# Editing a minibinder against an actinomycete protein

The target is a pyridoxamine 5'-phosphate oxidase N-terminal domain-containing protein from Actinomycetes.

Target sequence: MAFTDDPDGDRFFALRTFRADGTPVVTTIWLAPADGRWYGYTPARSWKVRRIEQDPRVEVARSTFAGTPTGTWQPGTARILPSHRLRVARRAMTAKYGAEFRVFVLVTLLGRFRRNGGPAVGLEIEVSGDLPLLRR

Starting binder, 63 residues: MPRPSLRDIKYALLQMLDQPPARKARRLPPAIRRAFENDEPPQEILEKMTDEEVFEVLLELLR

A model of the two together, with the target as the first chain:
Amino acid sequence: MAFTDDPDGDRFFALRTFRADGTPVVTTIWLAPADGRWYGYTPARSWKVRRIEQDPRVEVARSTFAGTPTGTWQPGTARILPSHRLRVARRAMTAKYGAEFRVFVLVTLLGRFRRNGGPAVGLEIEVSGDLPLLRR
Amino acid sequence: MPRPSLRDIKYALLQMLDQPPARKARRLPPAIRRAFENDEPPQEILEKMTDEEVFEVLLELLR
């Protein structure tokens, strides 16, 4: 397996959130561990944030970028971090994703100015199972 | 500093597309535009896109 693109098969996770009618929606997300929890960083106006605000239940699995699970689905609970705790999510993301996270922040910041979008929020996810992550 | 990969840019696009648009982006590929407008996460579509298509989407979202 080439080291160039996917040596760390734990870069992407499938996140299942639910619409108000119970319909599941799967999106691909970066998650980084800290202090026994998992952190994401995503636009505040995203549809996944709206879904979590209505129903904090989530399911998470390691996945490909395309959202195809490569590990077992684990149930969990997600919450939107208050703004004063955003740095917790940023630190976890920086620790795991490094320069890729900086590119992400720059691109989304530029999009925010051009599209008048909202700021980013942190997601904090507690999973009940063992989410197979940083084994590389 | 490592150079950003196509997958990193695709990931940034995925997050930008998972939200209501401030305005319609008419120059987006039709499948991406539909996903952008209708809460249909486009990670499968983005995965299959070429470098040129990815940069076209990026430029349109930053326009």

## The site

The binder's first helix lies against a largely hydrophobic target surface that includes Phe12, Trp30, Phe65, Phe104 and Val107. Alongside, the target offers a basic stretch from Arg45 to Arg51, a strand from Val25 to Ile29, and Arg19.

All structures and outcomes here are computed, with predicted interface quality standing in for measured affinity. Each mutant is built on the working design, the best so far, and compared with it.

## Y11F and P21E

Binder Tyr11 rests against target Phe12, Ile29, Trp30 and Phe104 and hydrogen-bonds to the Trp30 backbone. Binder Pro21 has no lasting target contact. With both edits, predicted binding is up on the starting design.

Phe11 keeps the packing and adds target Phe65 but loses the hydrogen bond. Glu21 forms a salt bridge with target Arg45 and touches Arg115 and Asn116. This mutant alone cannot separate the edits, and both carry forward.

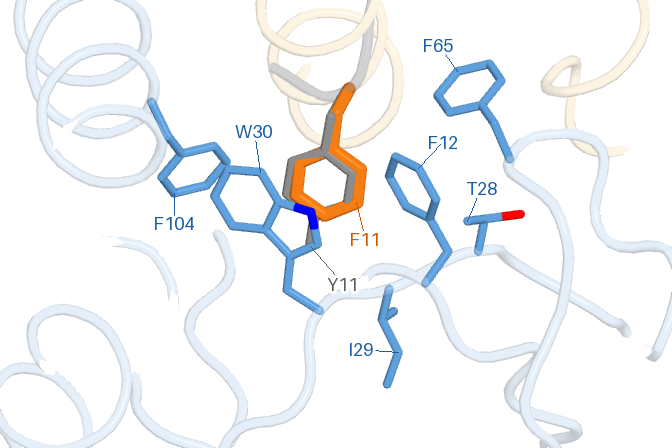
Y11F among target Phe12, Ile29, Trp30, Phe65 and Phe104, with the old side chain gray, the new one orange and target residues blue. Each close-up shows one of several predicted models, with close polar atoms joined by dashes; the text counts only contacts that most of the models share.

## R7Y

Binder Arg7 makes a salt bridge with target Asp8. After R7Y, predicted affinity is maintained.

The tyrosine instead lies against target Phe3 and Phe65, so aromatic packing may offset the lost charge pair. The working design keeps Arg7.

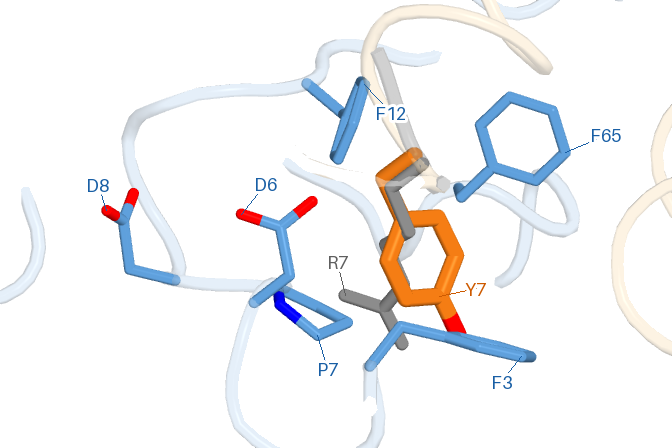
R7Y near target Phe3, Asp8, Phe12 and Phe65.

## D39E

Binder Asp39, in a loop, engages target Arg19 through a salt bridge and a backbone hydrogen bond. With D39E, the binder is predicted to hold the target less firmly.

Glutamate retains both interactions, so the contacts do not explain the drop. Asp39 stays.

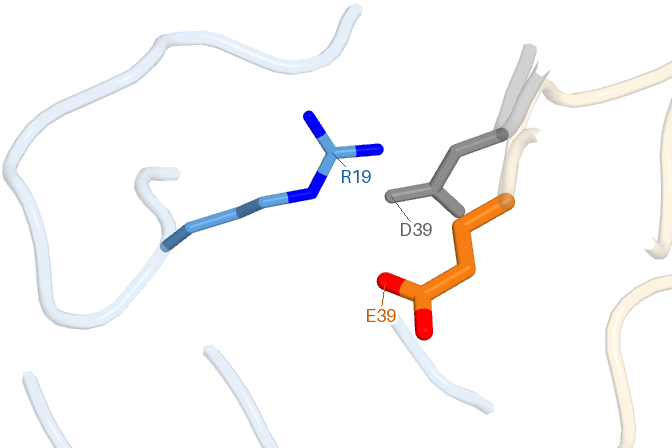
D39E beside target Arg19.

## E47W

Glu47, in binder helix 4, touches target Phe65. E47W leaves modelled binding flat against the working design.

Tryptophan covers target Phe65 and Ala66, but its large ring apparently adds little. The edit is not kept.

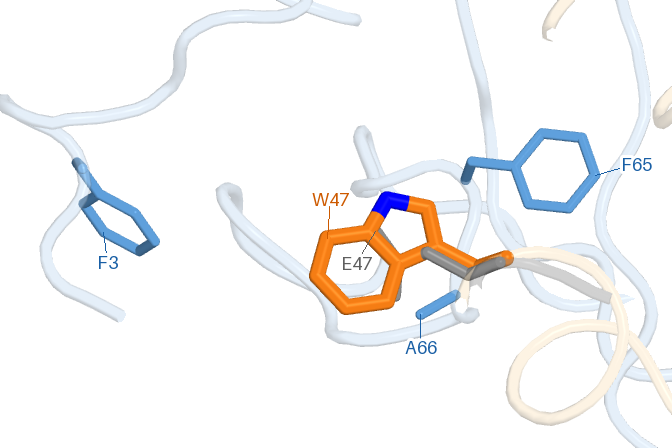
E47W with target Phe3, Phe65 and Ala66.

## D8Y

Binder Asp8, in helix 1, pairs with target Arg11 but also sits against the like-charged Glu100. Computed affinity is about the same after D8Y.

Tyrosine only grazes target Trp30 and Val103. Removing an attraction and a repulsion together may leave little net change. The binder keeps Asp8.

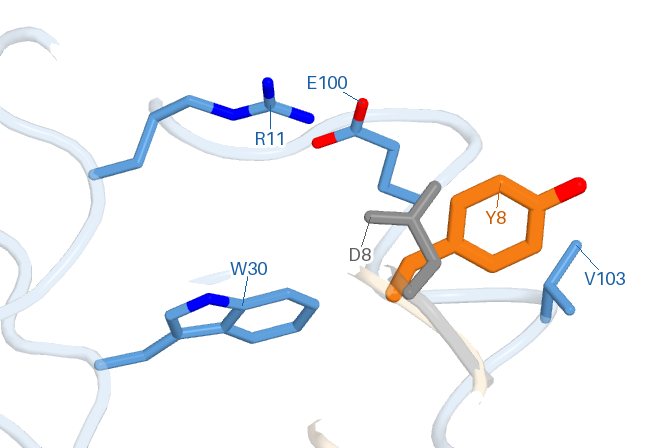
D8Y among target Arg11, Trp30, Glu100 and Val103.

## F11Y

Binder Phe11 nestles among target Phe12, Ile29, Trp30, Phe65 and Phe104. With F11Y restoring the original residue, the binder is expected to hold the target more firmly.

The ring keeps those neighbours, and the hydrogen bond to the target Trp30 backbone returns, probably explaining the gain. This becomes the working design. It differs from the start only by P21E, so the earlier improvement can now be credited to that edit.

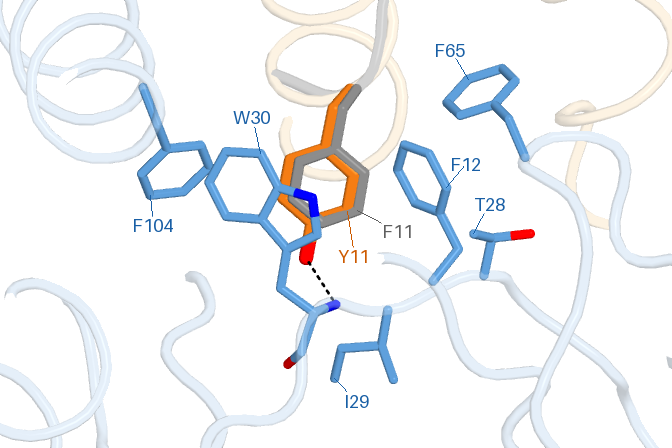
F11Y among target Phe12, Ile29, Trp30, Phe65 and Phe104.

## A12I

Ala12, in binder helix 1, touches target Phe104 and Val107. A12I brings predicted binding up relative to the working design.

Isoleucine keeps both contacts and also reaches target Val103. The larger nonpolar side chain probably fills space against this hydrophobic helix that a methyl group leaves open. Ile12 carries forward.

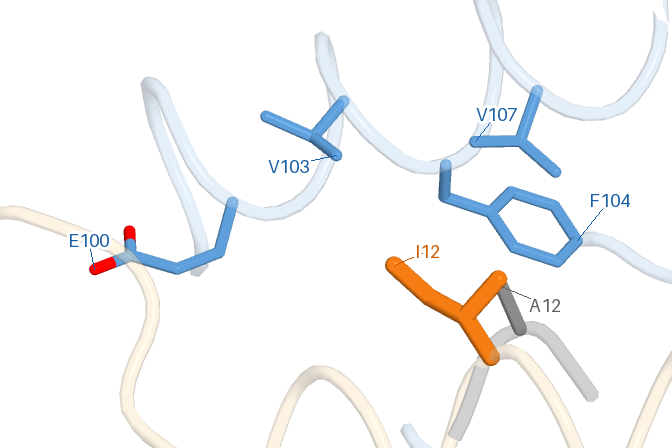
A12I facing target Val103, Phe104 and Val107.

## Q19V and R23V

Binder Gln19, in a loop, touches target Pro43, while Arg23 in binder helix 2 meets target Trp47. With both replaced by valine, predicted affinity holds steady.

Val19 retains target Pro43 and adds Arg45, Ser46, Phe113 and Gly117, whereas Val23 has no stable partner. Gains and losses may cancel. Neither edit is kept.

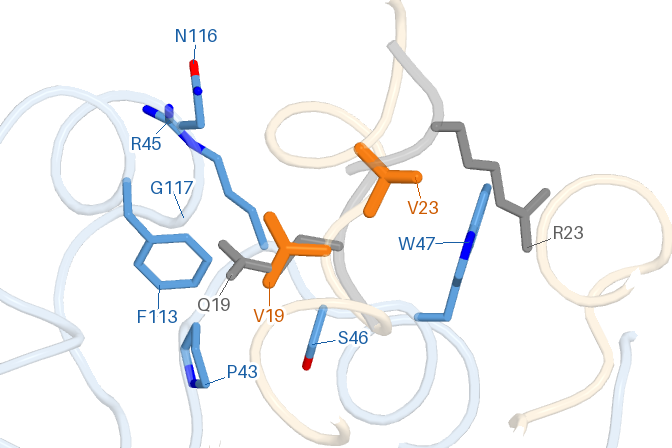
Q19V and R23V near target Pro43, Arg45, Ser46, Trp47 and Phe113.

## R7K and K10L

In helix 1, binder Arg7 pairs with target Asp8 and now also touches Phe12 and Phe65. Binder Lys10 leans on the same Phe65. With both edits, the modelled binder holds the target far less firmly.

Both new residues keep the aromatic contacts, but the salt bridge disappears, as does binder Asp39's backbone hydrogen bond to target Arg19. R7Y lost the same salt bridge without penalty, so that loss alone is an unconvincing explanation. Neither edit can be singled out, and both are dropped.

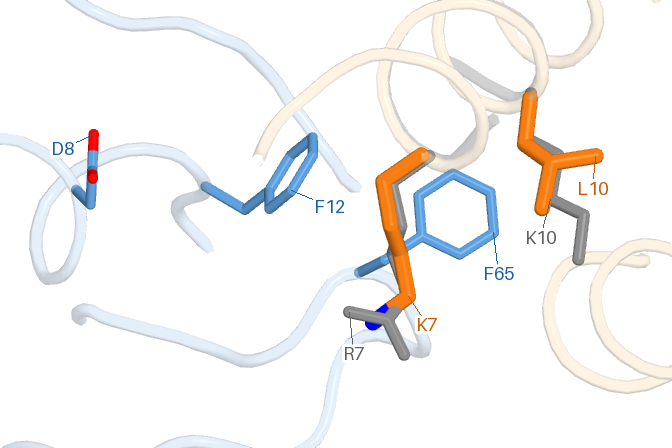
R7K and K10L with target Asp8, Phe12 and Phe65.

## A25L

Ala25, in a binder loop, makes no persistent target contact. A25L leaves computed binding level with the working design.

Leucine reaches target Arg112, perhaps too peripheral a contact to matter. Ala25 stays.

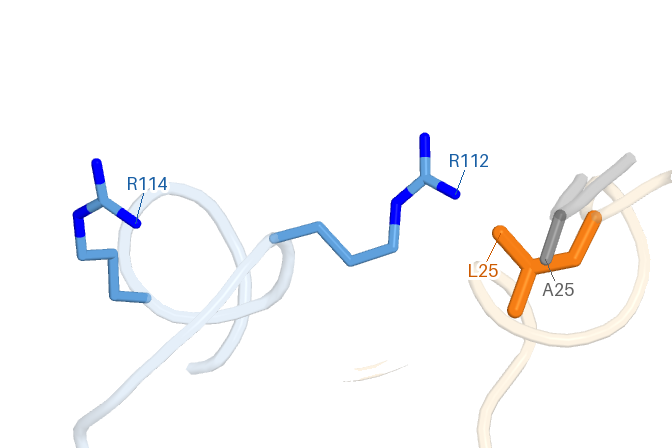
A25L near target Arg112 and Arg114.

## L61I

Leu61, in binder helix 5, has no regular partner on the target. Expected affinity is maintained after L61I.

Ile61 touches target Phe113, and its backbone hydrogen-bonds to Arg112. These additions bring no evident benefit, and Leu61 stays.

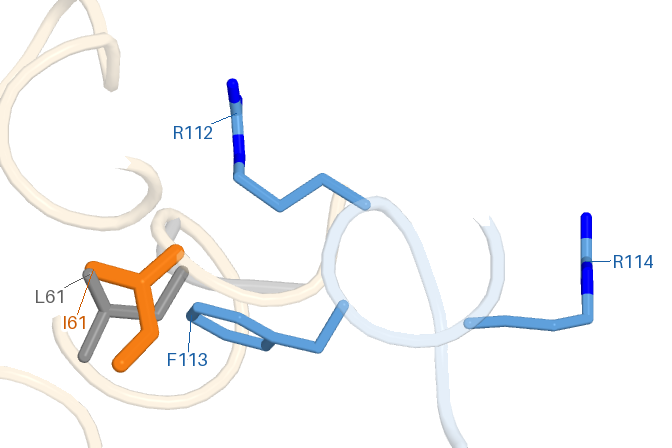
L61I beside target Arg112, Phe113 and Arg114.

## P4H

Pro4, in the binder's opening loop, rests on target Glu100 and Val103. With P4H, the binder is predicted to hold on about as firmly.

Histidine keeps neither contact, suggesting that they contribute little. The working design is unchanged.

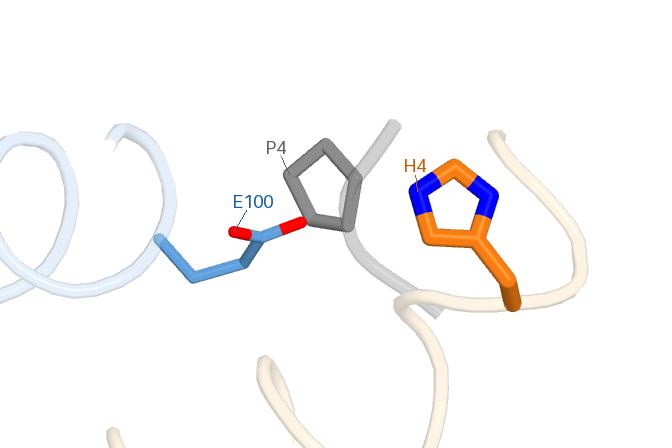
P4H near target Glu100, with the old binder overlaid on the new pose.

## D18P

Asp18 ends binder helix 1. It touches target Ser46 and Trp47, hydrogen-bonds to the backbones of Trp47 and Lys48, and forms a salt bridge with Lys48. D18P sends predicted binding far below that of the working design.

Proline keeps none of these contacts. It lacks both a carboxylate and a backbone NH, and its ring may distort the helix end, which plausibly accounts for the large loss. Asp18 stays.

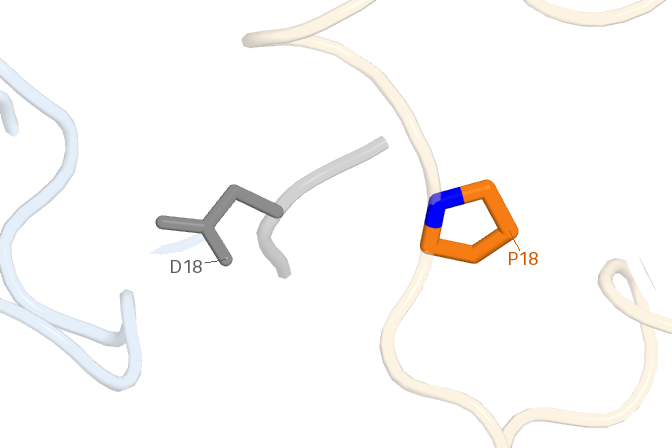
D18P, with the old binder overlaid on the new pose and no target residue near enough to draw.

## I12M

Binder Ile12 sits against target Val103, Phe104 and Val107. After I12M, modelled affinity is essentially unchanged.

Methionine contacts target Val103 and Phe104, apparently enough hydrophobic coverage to match isoleucine. Ile12 stays.

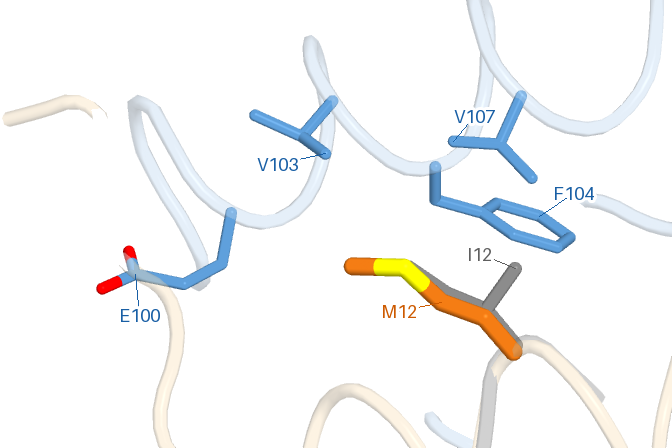
I12M facing target Val103, Phe104 and Val107.

## Q19A

Binder Gln19 lies against target Pro43. With Q19A, the binder is expected to hold the target less firmly.

Alanine touches target Asn116 instead, and binder Gln15 loses its hydrogen bond to the target Thr28 backbone. Since glutamine and valine both reach Pro43, alanine may be too small to seat this loop. The edit is dropped.

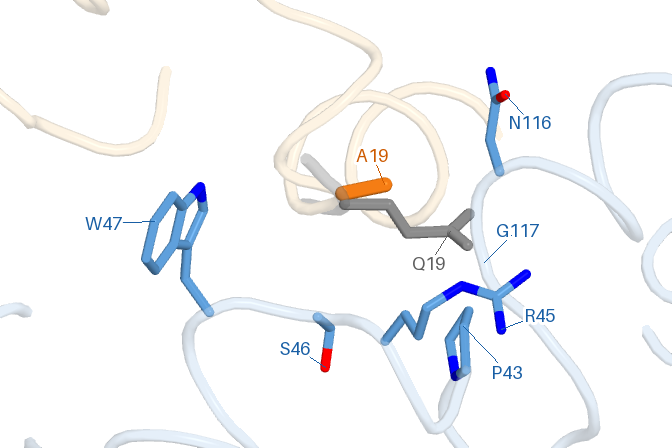
Q19A near target Pro43, Arg45, Ser46 and Asn116.

## P41H

Pro41, in a binder loop, sits on target strand residues Val25 and Thr27. P41H takes computed binding sharply down from the working design.

Histidine merely brushes target Val26, and more distant contacts go too, including binder Leu14 with target Phe65. The compact, rigid proline probably both fits the strand and shapes the loop. Pro41 stays.

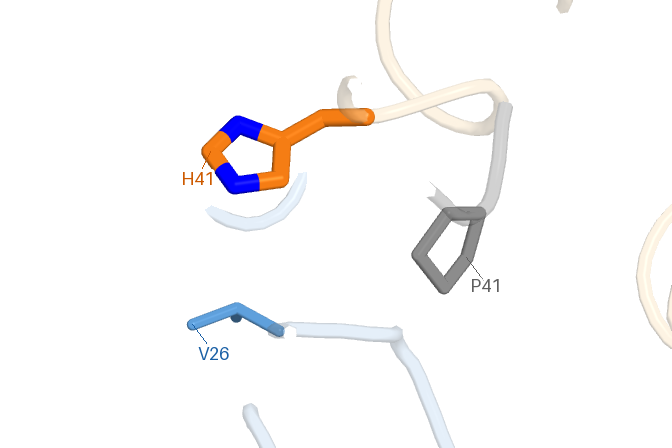
P41H near target Val26, with the old binder overlaid on the new pose.

## R3V

Arg3, near the binder's N-terminus, does not consistently touch the target. Predicted affinity is maintained after R3V.

Valine finds no partner either, as suits a position outside the interface. The edit is not kept.

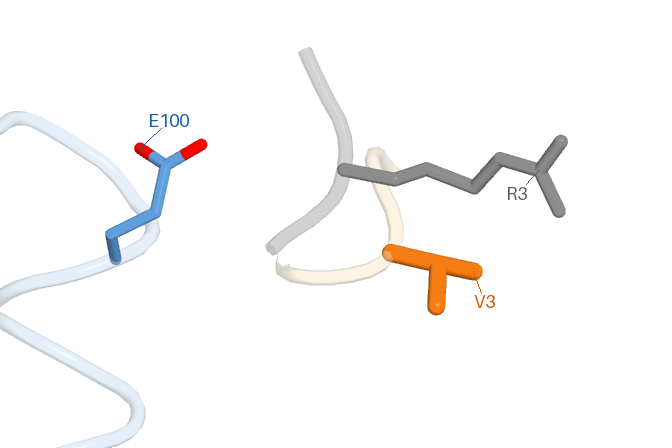
R3V with target Glu100.

## I12M and L62E

Binder Ile12 contacts target Val103, Phe104 and Val107, while Leu62 in binder helix 5 meets target Leu110. With both edits, the modelled binder holds the target about as firmly.

Met12 retains isoleucine's partners, whereas Glu62 leaves target Leu110 and only skims Arg112 and Asn116. Since I12M alone is neutral, the leucine contact seems dispensable. Neither edit carries forward.

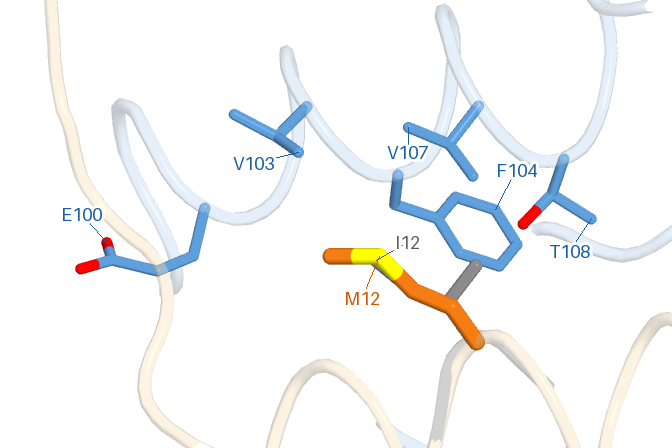
I12M among target Val103, Phe104, Val107 and Thr108.

## D18M and E21D

Binder Asp18 grips target Ser46, Trp47 and Lys48. Glu21, in binder helix 2, pairs with target Arg45 and touches Asn116. Together, the edits bring predicted binding down from the working design.

Met18 keeps the packing and backbone hydrogen bond with target Trp47 but loses Ser46 and Lys48. Asp21 preserves its salt bridge and adds a hydrogen bond to the target Gly117 backbone. Losing Lys48 is a plausible cause, though neither edit is tested alone. Both are dropped.

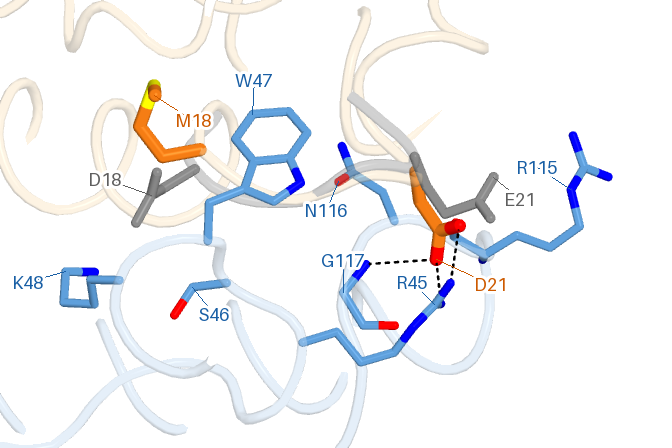
D18M and E21D with target Arg45, Ser46, Trp47, Lys48 and Gly117.

## The resulting design

The best design overall is the A12I mutant, which differs from the start by P21E and A12I. It is predicted to bind far better than the starting design, and its interface is modelled with confidence.

Final sequence: MPRPSLRDIKYILLQMLDQPEARKARRLPPAIRRAFENDEPPQEILEKMTDEEVFEVLLELLR

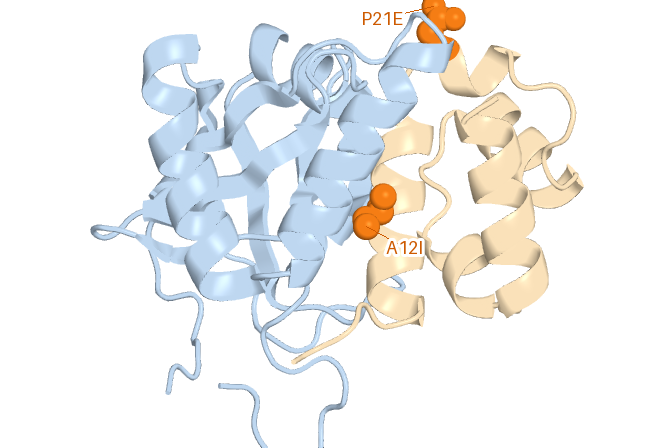
The whole final complex, with the target pale blue, the binder pale orange and side chains that differ from the start as orange spheres.

## What this target wants

The predictions favor a first helix that combines hydrophobic packing with polar anchors. Binder position 11 suits tyrosine, which packs among aromatics and hydrogen-bonds to the target Trp30 backbone. Position 12 suits a nonpolar residue larger than alanine, such as isoleucine or methionine. Binder Gln15, never edited, hydrogen-bonds to target Thr28, Thr42 and Lys48.

Around this core, they favor acids facing basic target residues: binder Asp18 with Lys48, Glu21 with Arg45, and Asp39, in preference to glutamate, with Arg19. They also favor proline at binder position 41, against the target strand.

On the binder, the predictions argue against proline at 18, alanine at 19, histidine at 41, and the pairs R7K with K10L and D18M with E21D. Extra contacts from binder positions 25, 47 and 61 bring no predicted gain, so touching more of the target is not enough in itself.